The surface this binder covers is a run of helices and loops on a metalloregulator from Staphylococcus, possibly just one domain of the protein. Leucines and isoleucines lie there among charged side chains, and a nanobody meets them with its CDR loops and part of its framework.

Target: MLTEEKEDYLKAILTHDGDRSFVSNKTLSQYLNIKPPSVSEMVSRLEKSGYVTTKPYKGVQLSEQGLTYTLDIIKKAPITRIIFN

Starting nanobody: QVQLVESGGGLVQAGGSLRLSCTASGRISDDYFMAWFRQAPGKEREFLATVSWRGGRTYYMDSVKGRFTISRDKGKNTVYLQMDSLKPEDTAVYYCTAQNIFRPGEDYWGQGTQVTVSS

Every structure and outcome here is predicted, and none has been measured. Numbering runs sequentially along each chain, without an antibody scheme. Changes are always to the nanobody, and each step is compared with the parent sequence, the best design so far.

The first step is D31E/Y59N/I101Y. The binder's Asp31 hydrogen-bonds to the target's Tyr31, its Tyr59 lies against Leu14, Asp19, Leu67 and Leu71, and its Ile101 meets Lys11 and Thr15. The predicted effect is strongly negative. The variant cannot be placed reliably, so there are no contacts to tell the three changes apart.

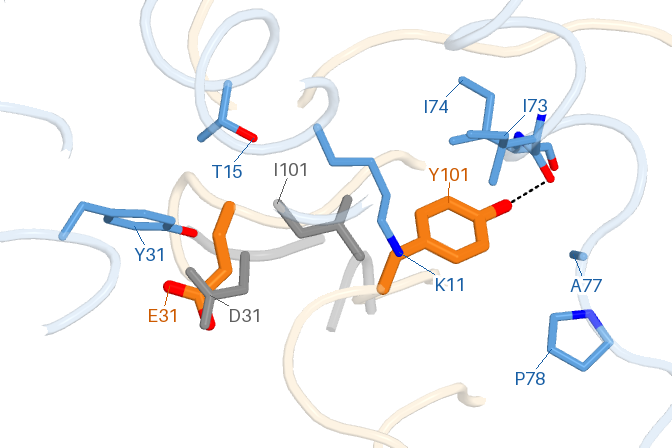
I101Y and D31E near the target's Lys11, Thr15 and Tyr31, with old side chains gray, new ones orange and target residues blue. In every panel, a dashed line is a polar contact in that particular model; the text goes by what most predictions agree on, which may be fewer bonds.

R54L/F102H replaces a CDR2 arginine resting on the target's His16 and a CDR3 phenylalanine touching its Asp8, Tyr31 and Leu32. The pair is predicted to be harmless, without earning a place in the parent. Leu54 covers the target's Thr15 and His16, while His102 keeps only Tyr31 but hydrogen-bonds to it, perhaps offsetting the lost surface.

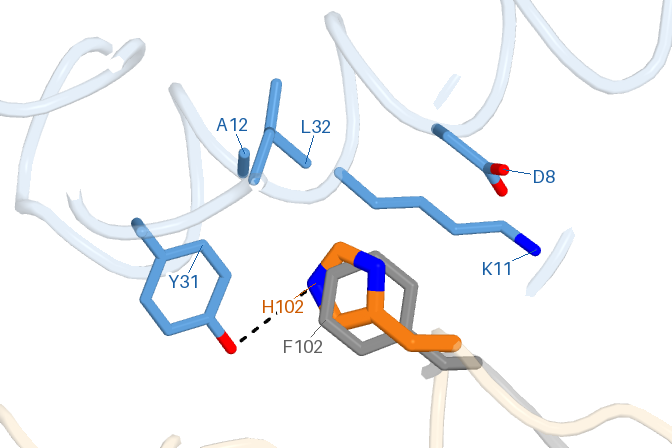
F102H beside the target's Asp8, Tyr31 and Leu32.

Next, R54Q/D107S changes the same arginine and a CDR3 aspartate that grazes the target's Ala77, Pro78 and Thr80. This is predicted to be harmful. No dependable binding arrangement emerges, and the cause stays open.

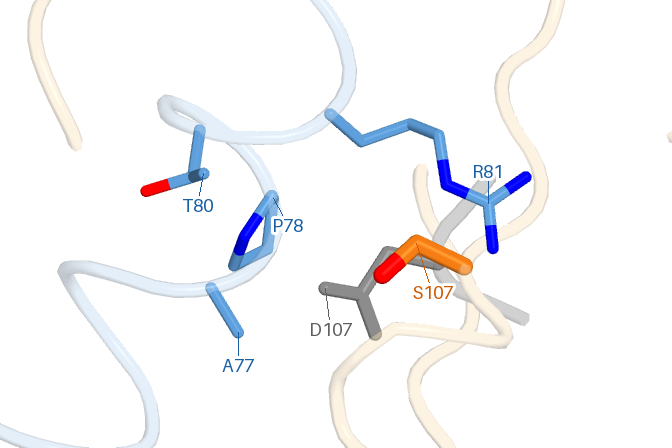
D107S near the target's Ala77, Pro78 and Thr80.

F33L/R54N/R57T alters Arg54 again, along with Phe33, which sits on the target's Leu14, Thr15 and Ile74, and Arg57, which forms a salt bridge with its Asp17 but lies near its like-charged Arg20. The predicted effect is large and negative. The nanobody's position becomes uncertain, possibly because three interface side chains shrink at once.

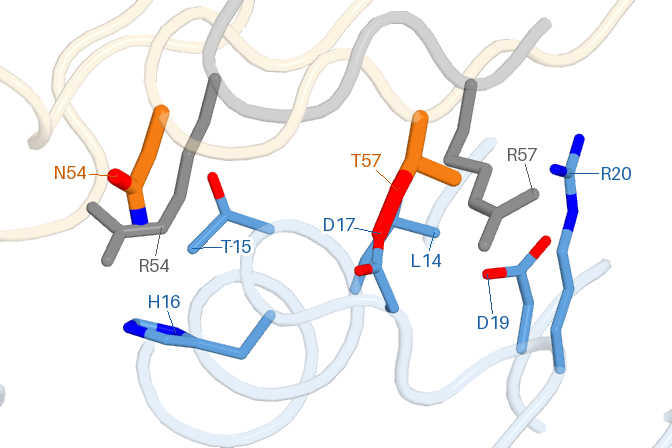
R57T and R54N by the target's His16, Asp17 and Arg20.

F33M/T50F/Y108S revisits Phe33 and also changes Thr50, which touches the target's Ile74, and Tyr108, which has no lasting contact. The step is predicted to be harmless, and the parent stays. Met33 retains the target's Leu14 and Ile74, and Phe50 reaches Leu71. Hydrophobic cover seems to be rearranged with little net gain.

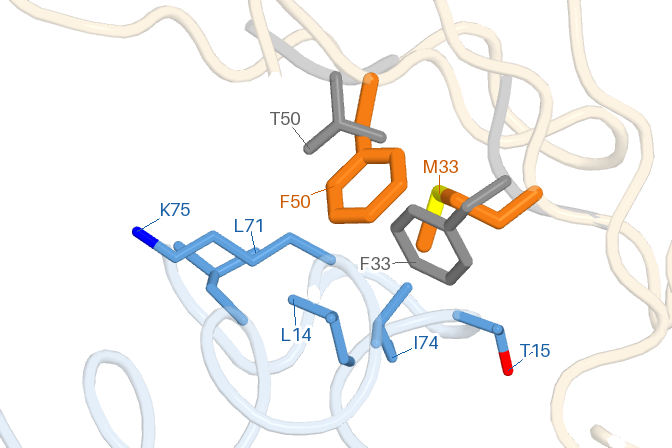
F33M and T50F with the target's Leu14, Leu71 and Ile74.

I101L changes the CDR3 residue that touches the target's Lys11 and Thr15 and hydrogen-bonds to Lys11 through its backbone. It is predicted to be helpful and joins the parent sequence. Leu101 keeps its hold on Lys11 and trades Thr15 for Ile74. Leucine branches farther from the backbone than isoleucine, which probably lets it reach this more hydrophobic partner.

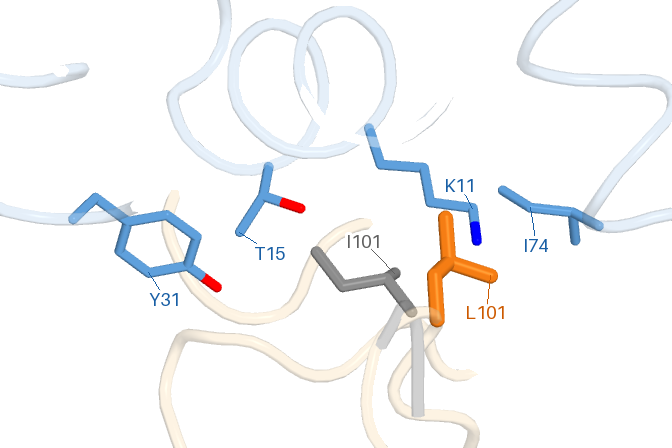
I101L among the target's Lys11, Thr15 and Ile74.

Now comes R57F/F102L/D107S. Arg57 lies by the target's Asp17 and Arg20, Phe102 spans Asp8, Lys11, Ala12, Tyr31 and Leu32, and Asp107 brushes Pro78. The predicted effect is strongly positive, and all three changes are carried forward. The nanobody shifts, bringing Phe57 onto the target's Leu14, Asp19, Leu67 and Leu71, while Tyr59 moves toward Lys75. Leu102 keeps Asp8, Tyr31 and Leu32, and Ser107 skims Arg81. Covering leucines with a ring while removing a charge repulsion is a plausible explanation, though the credit belongs to the set.

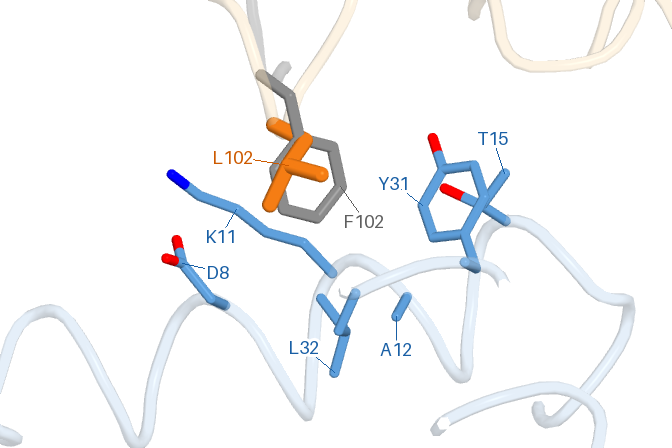
F102L facing the target's Asp8, Tyr31 and Leu32.

L101K/L102Y/S107K changes the leucines on the target's Lys11 and Tyr31, plus the serine near its Arg81. It is predicted to be very harmful. No trustworthy complex results, perhaps because the new lysines would sit near the positive charges of Lys11 and Arg81.

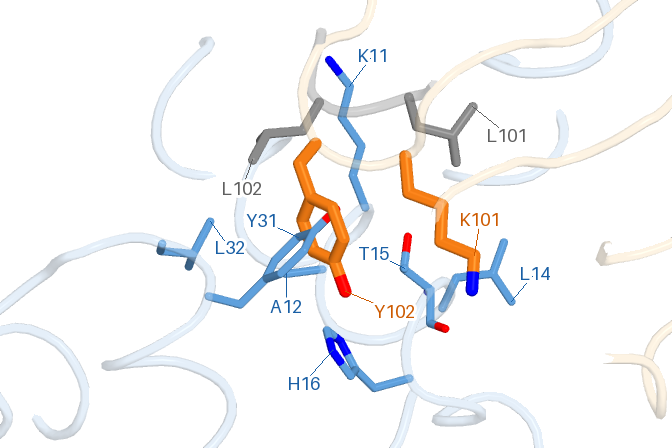
L102Y and L101K, laid onto the parent's pose, near the target's Lys11, Tyr31 and Leu32.

Q99R replaces a CDR3 glutamine that hydrogen-bonds to the backbone of the target's Ile74 and touches Ile74 and Ala77. The predicted effect is neutral, so the change is left out. Arg99 adds a bond to the backbone of the target's Lys76 and reaches Pro78, but these contacts bring no clear advantage.

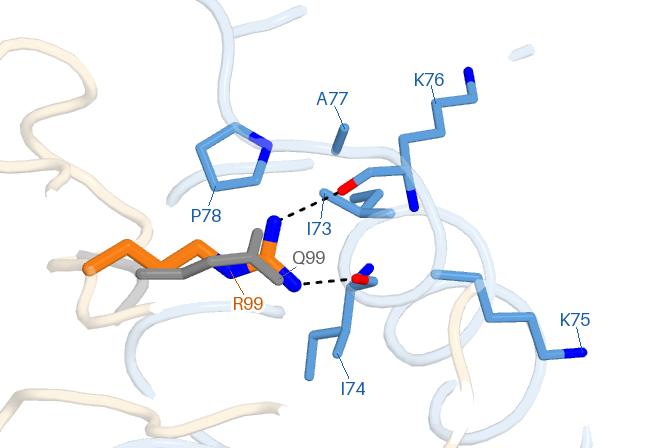
Q99R alongside the target's Ile74, Lys76 and Pro78.

Y59F removes the hydroxyl from a ring that now leans on the target's Leu71 and Lys75. The change is predicted to be harmless, and the parent keeps its tyrosine. Phe59 touches the same residues, suggesting that the ring does most of the work.

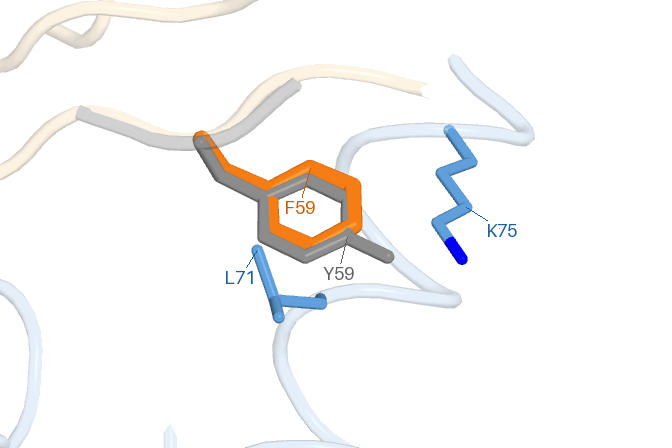
Y59F against the target's Leu71 and Lys75.

Q99R/N100I pairs the change at Gln99, beside the target's Ile74 and Ala77, with one at Asn100, which only grazes its Tyr31. Together they are predicted to be helpful, and both enter the parent. Arg99 now bonds to the backbone of the target's Ile73 and Lys76 and lies along Ile74 and Pro78, while Ile100 remains peripheral. Since Q99R alone makes no difference, isoleucine appears to contribute, by itself or with the arginine. It may shape the loop, as its contacts explain little.

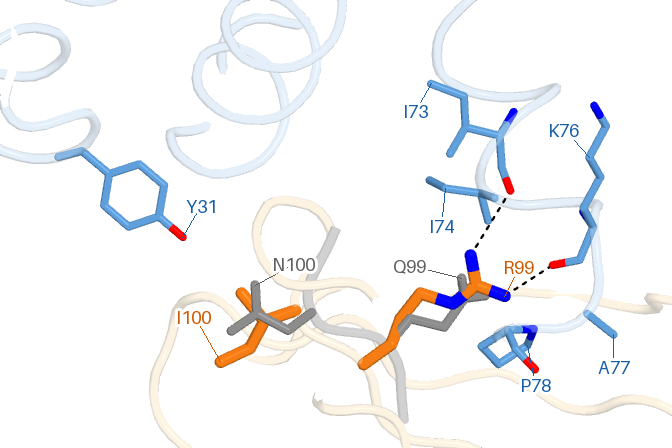
Q99R and N100I with the target's Tyr31, Ile73, Lys76 and Pro78.

In F33Y/R54V/L101N, the outgoing residues are Phe33 and Leu101, which share the target's Ile74, and Arg54, which touches His16 and bonds to the backbone of Thr15. The predicted effect is sharply negative. The binding mode is left unresolved, though adding polar groups around Ile74 could be costly.

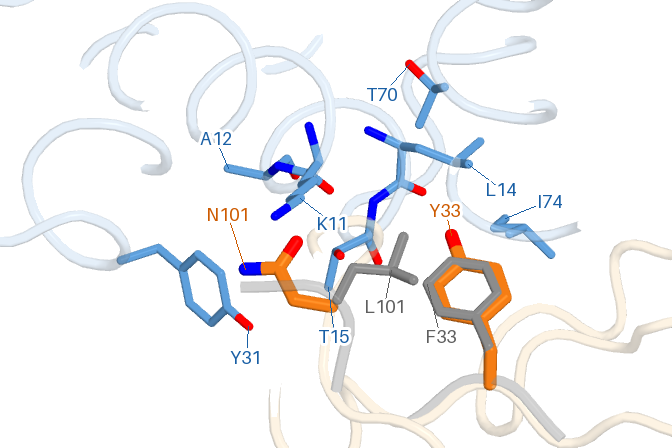
F33Y and L101N, laid onto the parent's pose, around the target's Lys11, Leu14 and Ile74.

F33L/F57I/L102F swaps the rings flanking the target's Leu14 for aliphatic side chains and restores phenylalanine where Leu102 meets its Tyr31 and Leu32. The combination is predicted to be severely harmful. It yields no convincing placement, hinting that shape matters as well as hydrophobicity.

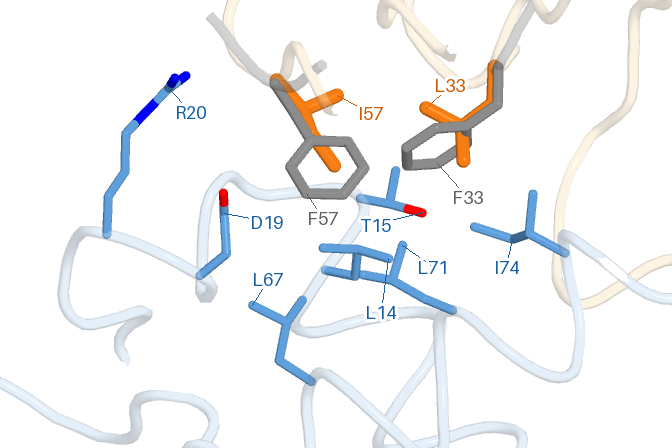
F57I and F33L by the target's Leu14, Leu67, Leu71 and Ile74.

D31E/L101G lengthens the aspartate bonded to the target's Tyr31 and strips away the side chain on its Lys11 and Ile74. Here the predicted effect is heavily negative. Glu31 still touches Tyr31 but loses the hydrogen bond, and Gly101 hardly reaches Lys11. Either loss could matter, and glycine may also loosen the loop.

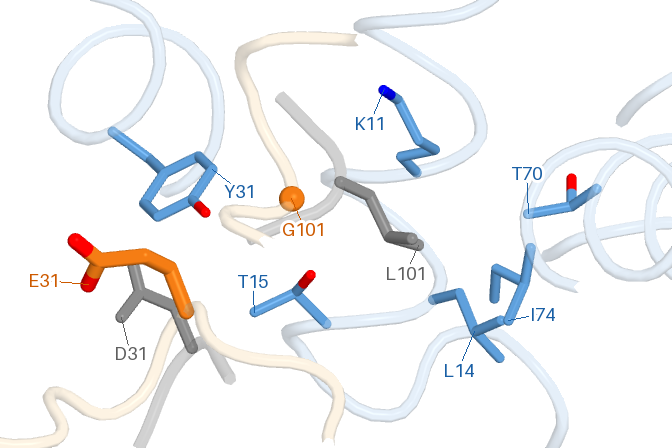
L101G and D31E near the target's Lys11, Tyr31 and Ile74.

F57I, on its own, replaces the ring spanning the target's Leu14, Asp19, Leu67 and Leu71. It is predicted to be harmful. Ile57 keeps Leu14 and Asp19 but falls short of the other leucines, and the binder's Tyr59 leaves the target's Lys75. Phenylalanine's reach seems to be what counts.

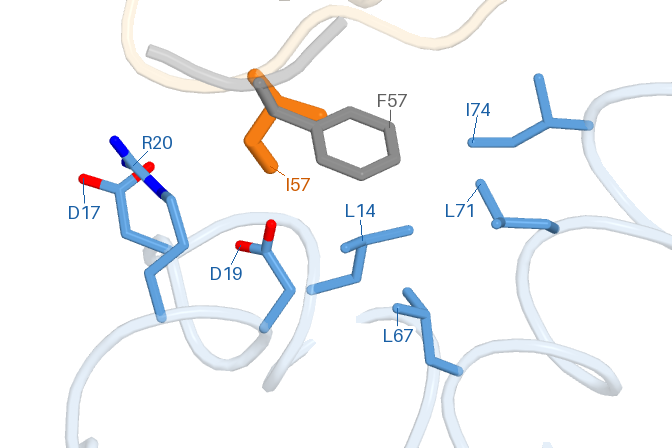
F57I with the target's Leu14, Asp19, Leu67 and Leu71.

F57W/T97N/S107E enlarges that ring and changes Thr97 and Ser107, both in contact with the target's Pro78. The predicted effect is negative. The nanobody shifts, and Trp57 ends up by the target's Asp17 and Arg20, away from the leucines. Asn97 loses steady contact and Glu107 only brushes Pro78. Tryptophan may be too bulky, but the losses at Pro78 could also be responsible.

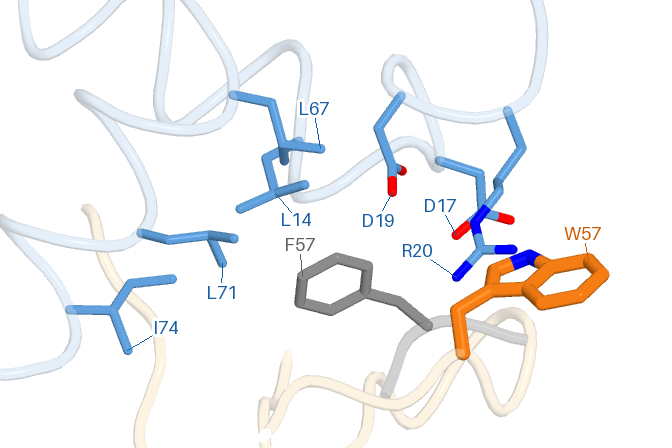
F57W near the target's Leu14, Asp17, Arg20 and Leu71.

R99V/L102A/G105S shortens the arginine bonded to the target's backbone and the leucine on its Asp8, Tyr31 and Leu32, and changes a glycine with no stable contact. It is predicted to be very harmful. Val99 only skims the target's Pro78, Ala102 keeps just Tyr31, and Ser105 stays clear. The shorter side chains probably leave CDR3 with too little grip.

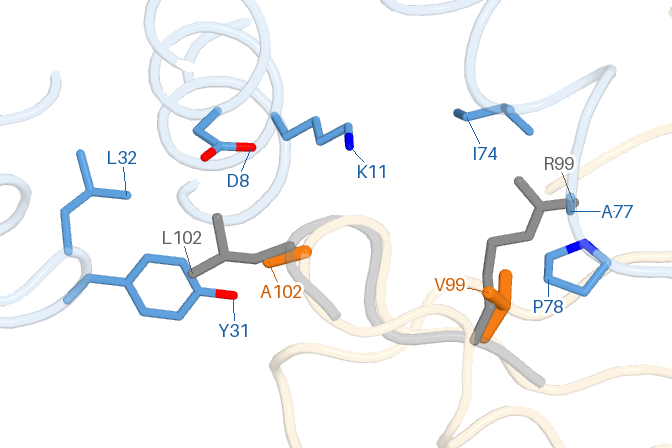
L102A and R99V with the target's Tyr31, Leu32, Ile74 and Pro78.

The best design overall carries R57F/Q99R/N100I/I101L/F102L/D107S. It is predicted to bind far better than the start, with a confidently modelled interface.

Final nanobody: QVQLVESGGGLVQAGGSLRLSCTASGRISDDYFMAWFRQAPGKEREFLATVSWRGGFTYYMDSVKGRFTISRDKGKNTVYLQMDSLKPEDTAVYYCTARILLRPGESYWGQGTQVTVSS

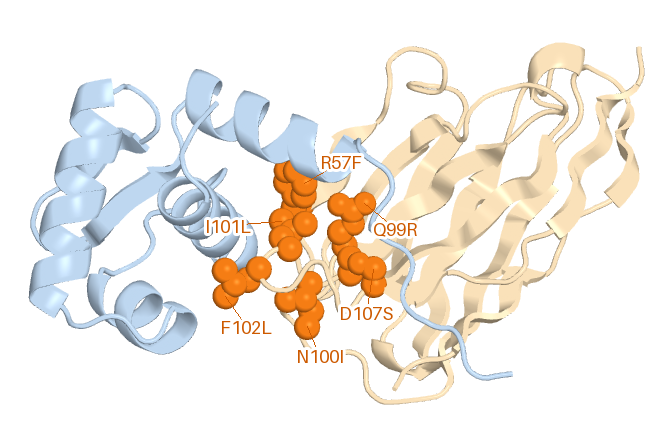
The final complex, with the target pale blue, the binder pale orange and side chains that differ from the start as orange spheres.

The predictions favor a binder that covers this target's hydrophobic patches with well-fitted side chains. Phenylalanine at binder position 57 spans the target's Leu14, Leu67 and Leu71, and leucine at 101 reaches Ile74 while its backbone bonds to Lys11. Position 33 suits a sizeable nonpolar residue over Leu14 and Ile74, and 59 works with either tyrosine or phenylalanine against Leu71 and Lys75. Around these, the favored design has Leu102 on the target's Tyr31 and Leu32, Asp31 hydrogen-bonded to that tyrosine, and Arg99, accompanied by Ile100, bonded to the backbone of Ile73 and Lys76. Framework residues Phe37, Phe47 and Trp109 cover the target's stretch from Ile74 to Pro78.

The clearest thing to avoid is isoleucine in place of Phe57. The predictions also disfavor tryptophan there, polar residues or glycine at 101, glutamate at 31, short side chains at 99 and 102, and lysines near the target's positive charges, although each of these appears only alongside other changes.